Shaping a nanobody against an archaeal AMMECR1 domain

The starting design is a 119-residue nanobody that meets its target, an AMMECR1 domain-containing protein from Archaea, with all three CDR loops. Every structure here is generated by a model, and every effect on binding is predicted by evaluating those structures rather than measured.

Target sequence: MLAQIEGKTLLKIAVNAINKKRGLPKDNFLKEKKGVFVTLTMKGELRGCIGLPFPVKPLGEAVIEAAESAAYADPRFPPISEDEKKDLVTEVSVLSTPVPVKLEDIKKGDGVILEYGFRNALFLPQVWEELPGKQLFLEQLSIKAGLNPDDYKKANFKKFSVQAFKTE

Starting nanobody: QVQLVESGGGLVQAGGTLKLSCAASGSLRLMDTLAWYRQAPGKQRELVASITKSGRTNYADSVKGRFTISKDNAENTLYLRMNSLKPEDTAVYYCKAISRYFPDGGEYWGQGTQVTVSS

The predicted pose of the binder on its target:
């Protein structure tokens, strides 16, 4: 669990990256390998969202890359313009290290990774708010992985939690 | 791998009506924005109408008052009702979906359906 001051540090790193100002504090927690997502919204609507879900690089560097990508390299949206920056809300989500979980032990509120052969897909915990039933949740996760809806019954799973920090 | 499949296109006389459908394999509950685009021969693809998760709509000026975008979460289908069709509405119509829950390539397009409006 990150402290509130550490969360504020991550938000500052993300906002600086969006403003093309790369500064990385030397804090030890920033050197830990963690998965992250950066979500940008504007007036309540999605404006960019890029994740580095697997813990393969240090947290501080991962936040910089995800923030820059969400702002300037999300193919669903044009790059953020200077005029848009004042209305931009930035959210940094930090993923815990995933642990194996049995299908029957998956609960509402879990972040979930589905693995089947070389295919995988991930849903953040907040997806449960959109898909209240476990069956529908797992079917949609199968579809995201490029599988048939019922293939989750043959898959392996990992679970994780998310700690989110948001500007404003 | 969300898939989008359009239907309902065809040949219609000016002044006529068509209803386009876009069936989605992924739940519309997970889509932040759904949209219809069109591309006439020799022109760039242009936005026709969009609808957000909350139901907020937006329309190109050329179709306001004539076209209506809607969605049905239970049937997992996006619609475009097109009234008072004009020859300049002739184009291939594409549905598009954007989702924060499908990162990297989470922008999805259908293959398109042809609409031809004869004078």
């Amino acid at each position: 669990m990150l402290a509130q001051i550490e969360g504020k540090t991550l938000l500052k790193i993300a906002v600086n990256a969006i403003n093309k100002k790369r500064g990385l504090p030397k804090d030890n927690f920033l050197k830990e390998k963690k998965g992250v997502f950066v979500t940008l919204t504007m007036k309540g609507e999605l404006r960019g969202c890029i994740g580095l879900p697997f813990p393969v690089k240090p947290l501080g560097e991962a936040v910089i890359e995800a923030a820059e990508s969400a702002a300037y390299a999300d193919p669903r949206f044009p790059p953020i313009s200077e005029d848009e920056k004042k209305d931009l809300v930035t959210e940094v989500s930090v993923l815990s290290t995933p642990v194996p979980v049995k299908l029957e032990d998956i609960k509402k509120g879990d972040g979930v990774i589905l693995e089947y052969g070389f295919r995988n897909a991930l849903f953040l915990p907040q997806v449960w708010e959109e898909l209240p039933g476990k069956q529908l949740f797992l079917e949609q996760l199968s579809i995201k992985a490029g599988l048939n809806p019922d293939d989750y019954k043959k898959a392996n799973f990992k679970k994780f939690s998310v700690q989110a920090f948001k500007t404003e | 791998q969300v898939q989008l499949v359009e239907s309902g296109g065809g040949l219609v006389q000016a002044g006529g009506t068509l209803k386009l459908s876009c069936a989605a394999s992924g739940s519309l509950r997970l889509m932040d924005t759904l949209a219809w685009y069109r591309q006439a021969p020799g022109k760039q693809r242009e936005l026709v109408a969009s609808i957000t998760k909350s139901g907020r709509t937006n329309y190109a000026d050329s179709v306001k008052g004539r076209f209506t975008i809607s969605k049905d979460n239970a049937e997992n289908t996006l619609y475009l009702r097109m009234n008072s069709l004009k020859p300049e509405d002739t184009a291939v119509y594409y549905c598009k979906a954007i989702s924060r829950y499908f990162p990297d390539g989470g922008e999805y397009w259908g293959q398109g359906t042809q609409v031809t409006v004869s004078s």

Residues are numbered sequentially along each chain, not by an antibody scheme. CDR1 lies against target F123, E130, L131 and Q140. CDR2 forms salt bridges with target E45 and E130, and CDR3 reaches across target L46, C49, R76, F77, Q126, V127 and K144. All mutations are in the binder. Each design is built from the current lead, initially the starting design, and compared with it.

What does I98P do in CDR3? It is predicted to impair binding severely, and the lead stands. Binder I98 rests against target R76 and F77, offering a nonpolar surface to the arginine's stem and the aromatic ring. With proline, the model cannot place the nanobody reliably. Proline probably fills that space poorly, and it may also distort the loop by restricting the backbone.

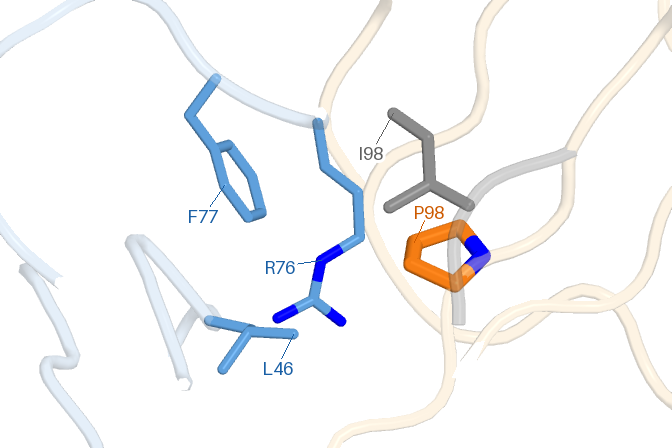
I98P beside target L46, R76 and F77, with the old side chain gray, the new one orange and target residues blue. Each close-up shows one of several predicted models, with close polar atoms joined by dashes; the text follows the consensus of the predictions, so the two can differ.

How does G26D fare in CDR1? It comes out far behind in the prediction, with no dependable binding arrangement, and is dropped. Binder G26 only grazes target Q140, so lost contact explains little. The loop may need glycine's backbone freedom, or there may be no room for a charged side chain.

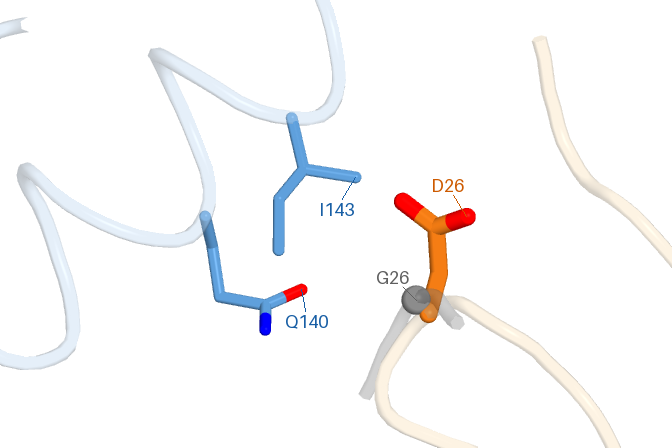
G26D near target Q140 and I143.

What follows from combining S54K in CDR2 with F102Y and G106K in CDR3? The modelled interaction gets stronger, and all three are carried into a new lead. Binder position 54 trades a glancing contact with target E45 for one with G44. Position 102 still lies against target K144, and position 106 still just brushes target R76. These small shifts do not explain the gain, and no single mutation can be credited.

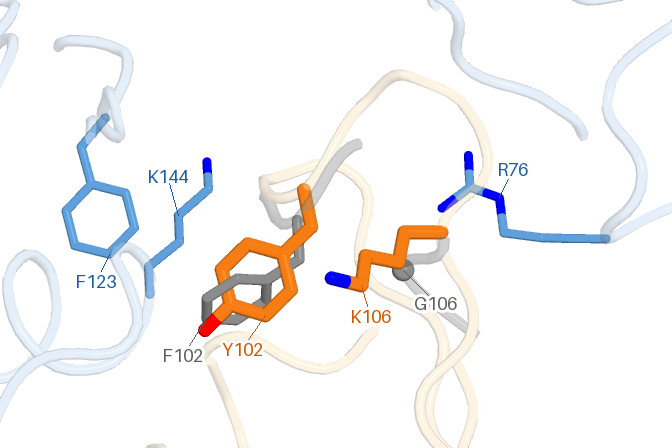
F102Y and G106K with target R76, F123 and K144.

What is the effect of R100Y in CDR3? It is predicted to impair binding greatly, so arginine stays. Binder R100 lies along target L46 and C49, whereas the tyrosine version finds no convincing placement. Tyrosine can also pack against nonpolar groups, so the site may depend on arginine's slender, flexible shape or its charge.

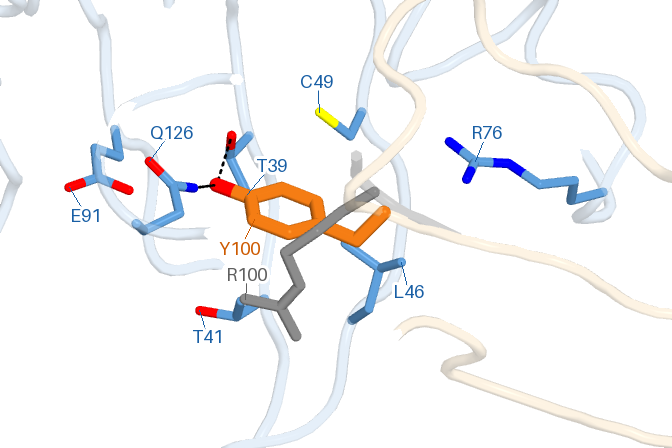
R100Y among target residues including T39, L46, C49 and E91.

Where does S27Y in CDR1 leave the design? It comes out behind in the prediction and is set aside. Binder S27 touches target Q140 and hydrogen-bonds to it through the backbone. Tyrosine preserves both contacts and also reaches target L131 and L136, while binder L30 loses touch with target F123. Reaching more residues is not enough here, perhaps because the rigid ring fits awkwardly.

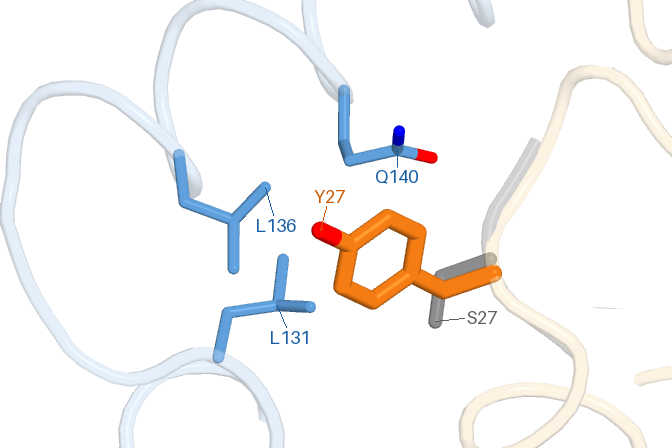
S27Y with target L131, L136 and Q140.

What happens with P103D in CDR3? The modelled interaction gets much stronger, and this design becomes the current lead. Binder P103 sits against target F37, while the aspartate instead forms a salt bridge with target R76. Elsewhere, binder Y102 and the backbone of framework residue S25 gain hydrogen bonds to target Q140, and binder L30 reaches target V127. The charge pairing is a likely contributor, and removing proline's constraint may help the wider interface settle.

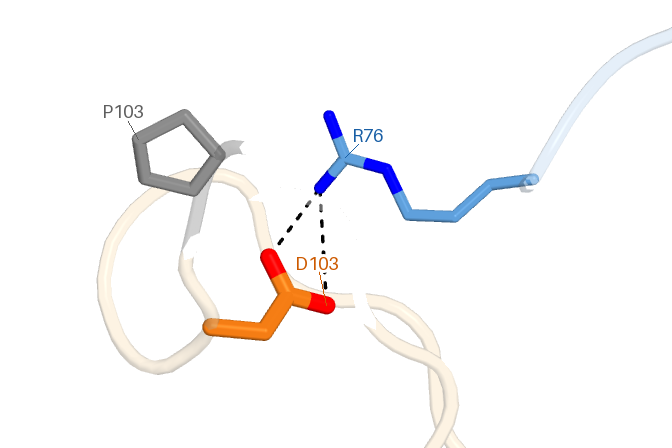
P103D beside target R76, with the old binder overlaid on the new pose.

How do K53R and K54S in CDR2 perform together with Y102F in CDR3? The combination falls far behind in the prediction, and none of it is kept. Binder R53 retains the salt bridge to target E130 but loses lysine's packing there. Binder S54 exchanges contact with target G44 for a hydrogen bond to E45. Binder F102, lacking a hydroxyl, loses the hydrogen bond to target Q140 as well as contact with F123, and the bond from binder S25 to Q140 also disappears. The weakened attachment at Q140 is a plausible cause, though the three mutations cannot be separated.

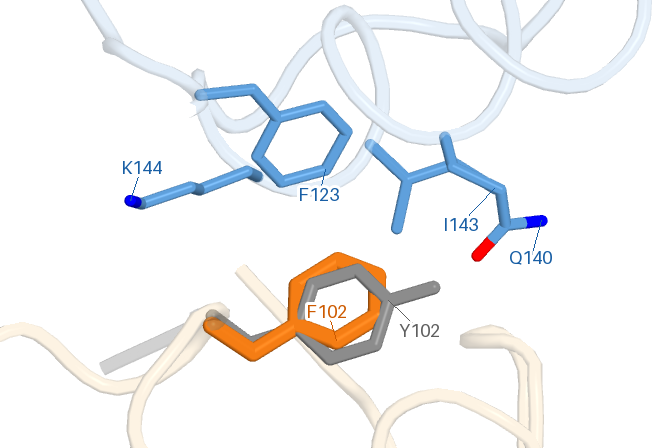
Y102F with target F123, Q140, I143 and K144.

What about S27P in CDR1 alongside D104P and G105Y in CDR3? Together they are predicted to impair binding sharply, and the lead is unchanged. Binder P27 touches target L131 and Q140 but loses the backbone hydrogen bond to Q140, and binder L30 leaves target F123. Position 104, previously without a stable contact, gains a backbone hydrogen bond to target R76. Binder Y105 leans on target I50 and P75, where glycine only skimmed P75 and R76. Adding two prolines and removing a glycine may strain the loops, but the blame cannot be assigned to any one change.

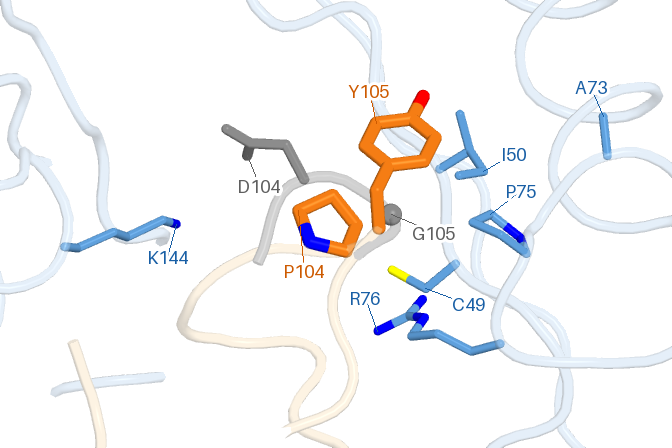
G105Y and D104P near target residues including I50, P75, R76 and K144.

What does Y101L bring to CDR3? The modelled interaction gets much weaker, and tyrosine is retained. Binder Y101 covers target Q126 and V127 while its backbone hydrogen-bonds to target K144. Leucine leaves the model unsure where the nanobody sits. Hydrophobicity alone seems insufficient, and the site probably needs the ring's breadth or the reach of its hydroxyl.

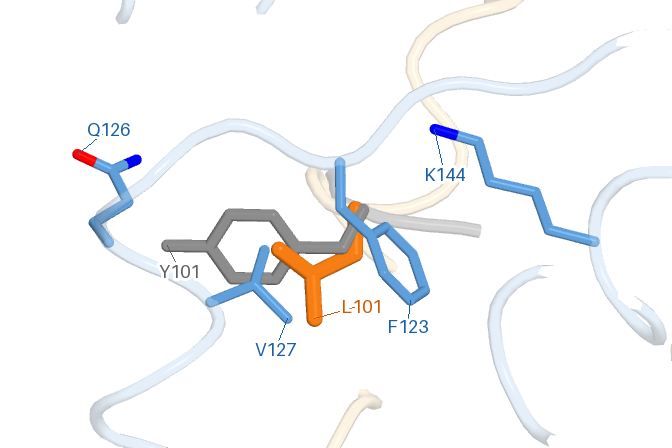
Y101L with target F123, Q126, V127 and K144.

And S99F in the same loop? It lands far behind in the prediction, yields no trustworthy complex and is discarded. Binder S99 hydrogen-bonds to target R76 through its backbone, which phenylalanine could in principle do too. A bulky ring may instead crowd the nanobody's own loops and disturb the shape of CDR3.

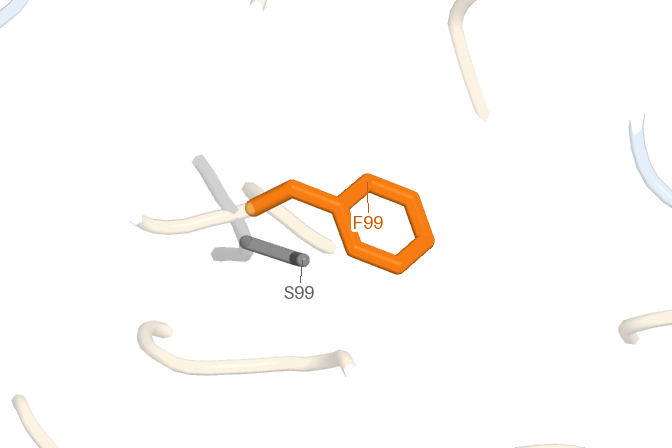
S99F, with no target residue close enough to be drawn.

How does Y102H compare with the current lead? It is predicted to impair binding substantially, so Y102 remains. That CDR3 tyrosine contacts target F123, Q140 and K144 and hydrogen-bonds to Q140, while histidine keeps only K144. Binder S25 also loses target Q140, and binder L30 loses target V127. New contacts from binder Y101 to target E130 and from binder D103 to target F37 and K144, the last a salt bridge, do not compensate. The shorter ring probably cannot span the site.

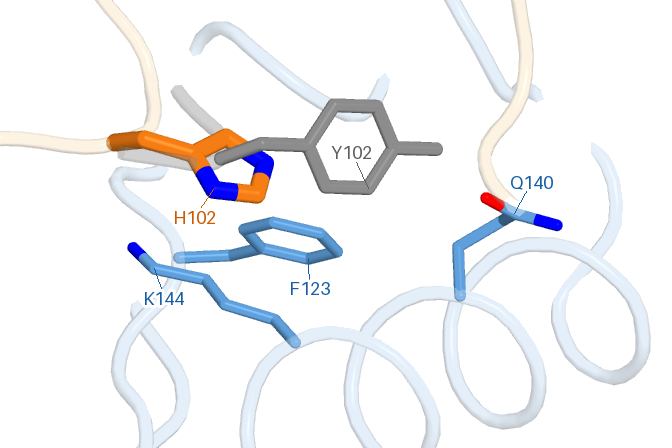
Y102H with target F123, Q140 and K144.

What comes of S27K in CDR1? It comes out ahead in the prediction and takes over as the current lead. Lysine gives up serine's backbone hydrogen bond to target Q140 but lies against target L131, L136 and Q140. Binder Q1 gains a backbone-to-backbone hydrogen bond with target K144, binder D104 forms a salt bridge with that same lysine, and binder Y101 reaches target L124.

Binder L30 loses target F123, just as it does with S27Y, so that loss alone does not decide the outcome. Lysine's flexible hydrocarbon stem may cover the leucines while letting the rest of the nanobody seat better than a ring allows.

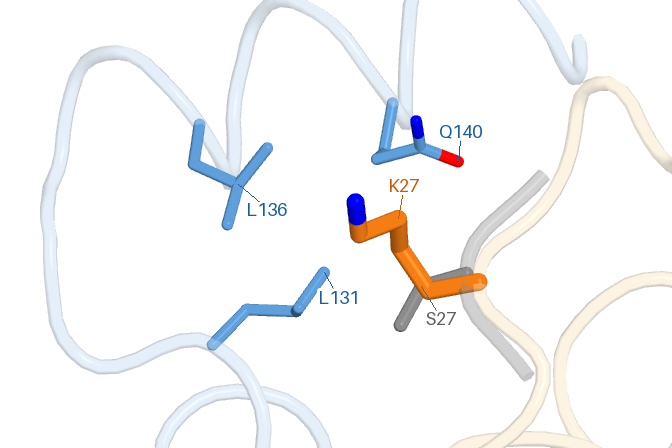
S27K with target L131, L136 and Q140.

What is the result of G105R in CDR3? The modelled interaction gets weaker, and glycine stays. Binder G105 lightly brushes target C49, I50, D74, P75 and R76. Arginine packs against I50, but binder Y101 loses target L124 and binder D104 loses its salt bridge to target K144. A large side chain here may push the loop out of position, which would also fit the earlier design containing G105Y.

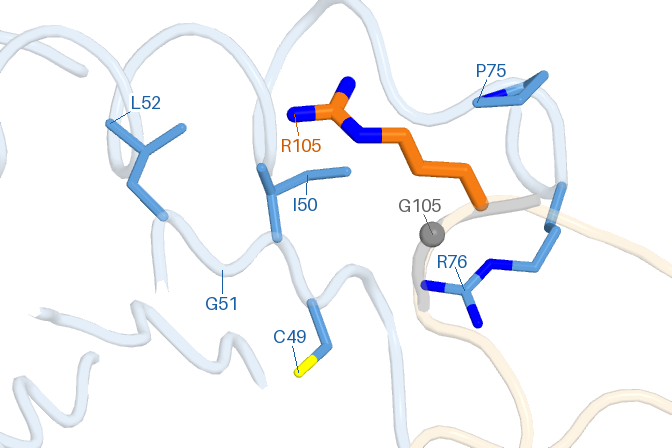
G105R near target residues including C49, I50, P75 and R76.

How does K27H play out in CDR1? It is predicted to impair binding and is not carried forward. Histidine meets target L131, L136 and Q140 as lysine does, and it restores the backbone hydrogen bond to Q140. Binder L30 and K53 also gain packing on target F123 and E130, respectively. Yet binder Y101 parts from target L124, and the salt bridge from binder D104 to target K144 is lost. As with tyrosine, a ring at 27 seems to suit the whole interface less well, despite good local contacts.

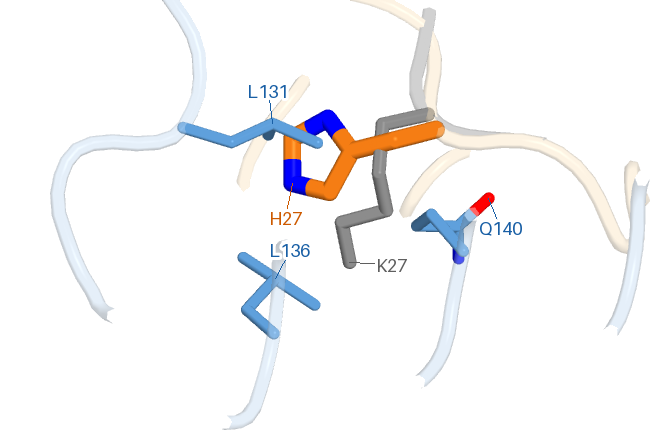
K27H with target L131, L136 and Q140.

What changes with Y102Q in CDR3? The design comes out far behind in the prediction, and the lead holds. Glutamine keeps contact with target F123, reaches V127, and hydrogen-bonds to E130 and, through its backbone, to K144, but tyrosine's bond to target Q140 is gone. The nanobody shifts, bringing binder Q3 to target Q140 and binder K27 to target E130 and P132. It loses the backbone bonds from binder Q1 to target I143 and K144 and from binder S25 to target Q140. Tyrosine's ring and hydroxyl together appear to hold the more favorable alignment.

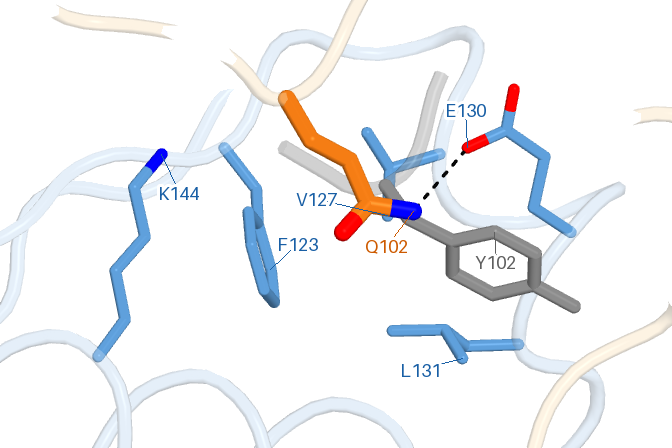
Y102Q with target F123, V127, E130, L131 and K144, the old binder overlaid on the new pose.

How does the neighboring position respond to Y101D? The modelled interaction gets far weaker, with no credible placement, and the mutation is rejected. In the current lead, binder Y101 spreads over target L124, Q126 and V127, with its backbone bonded to target K144. Aspartate would put a short, charged group against a partly nonpolar surface. Taken with Y101L, this suggests a need for a large aromatic side chain.

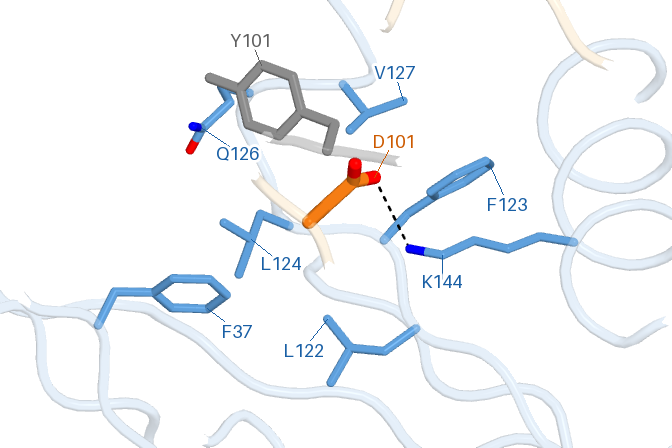
Y101D among target residues including L124, Q126, V127 and K144.

What does E107L do in CDR3? It comes out about level in the prediction, so the current lead is kept. Binder E107 lies against target P75 and R76, and leucine keeps only R76. Glutamate forms no salt bridge here, which may be why its charge seems dispensable.

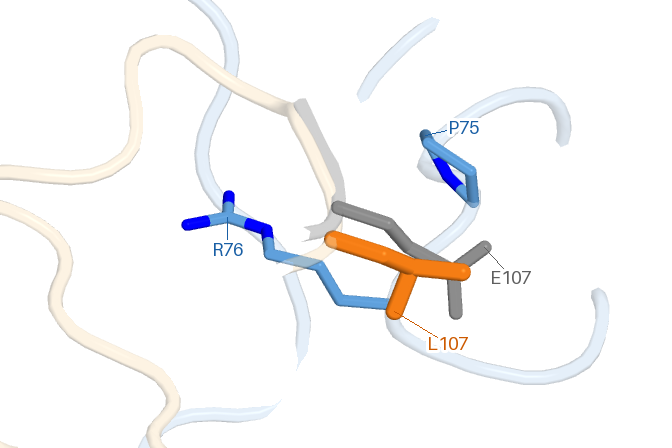
E107L with target P75 and R76.

The best design overall is the lead established by S27K. It carries S27K, S54K, F102Y, P103D and G106K, has a confidently modelled interface, and is predicted to bind far better than the starting design.

Its sequence: QVQLVESGGGLVQAGGTLKLSCAASGKLRLMDTLAWYRQAPGKQRELVASITKKGRTNYADSVKGRFTISKDNAENTLYLRMNSLKPEDTAVYYCKAISRYYDDGKEYWGQGTQVTVSS

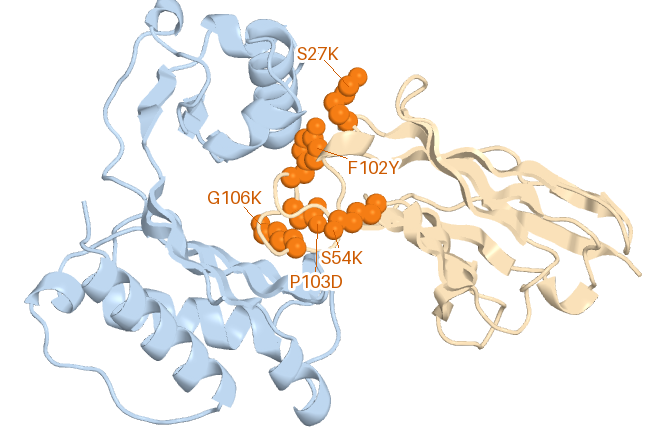
The whole final complex, with the target pale blue, the binder pale orange and side chains that differ from the start as orange spheres.

For this target, the predictions favor an interface centered on CDR3. They prefer isoleucine at binder position 98 against target R76 and F77, a small serine at 99, and arginine at 100 along target L46 and C49. They favor tyrosine at 101 over target L124, Q126 and V127, and tyrosine at 102, where the ring meets target F123 and K144 and the side chain can hydrogen-bond to Q140. Aspartate at binder 103, paired with target R76, brings the largest kind of gain seen, and binder D104 pairs with target K144 in the best model.

In CDR1, the predictions favor flexible lysine at binder 27 across target L131, L136 and Q140. The salt bridges from binder K53 and R56 to target E130 and E45 persist from the start, though neither is tested alone, and binder 107 tolerates leucine. The changes to avoid are proline at binder 98, rings at 27, 99 or 100, smaller substitutes for either tyrosine, and added bulk at the glycines at 26 and 105. A new local contact is worth little in these models if it loosens the binder's hold around target Q140 and K144.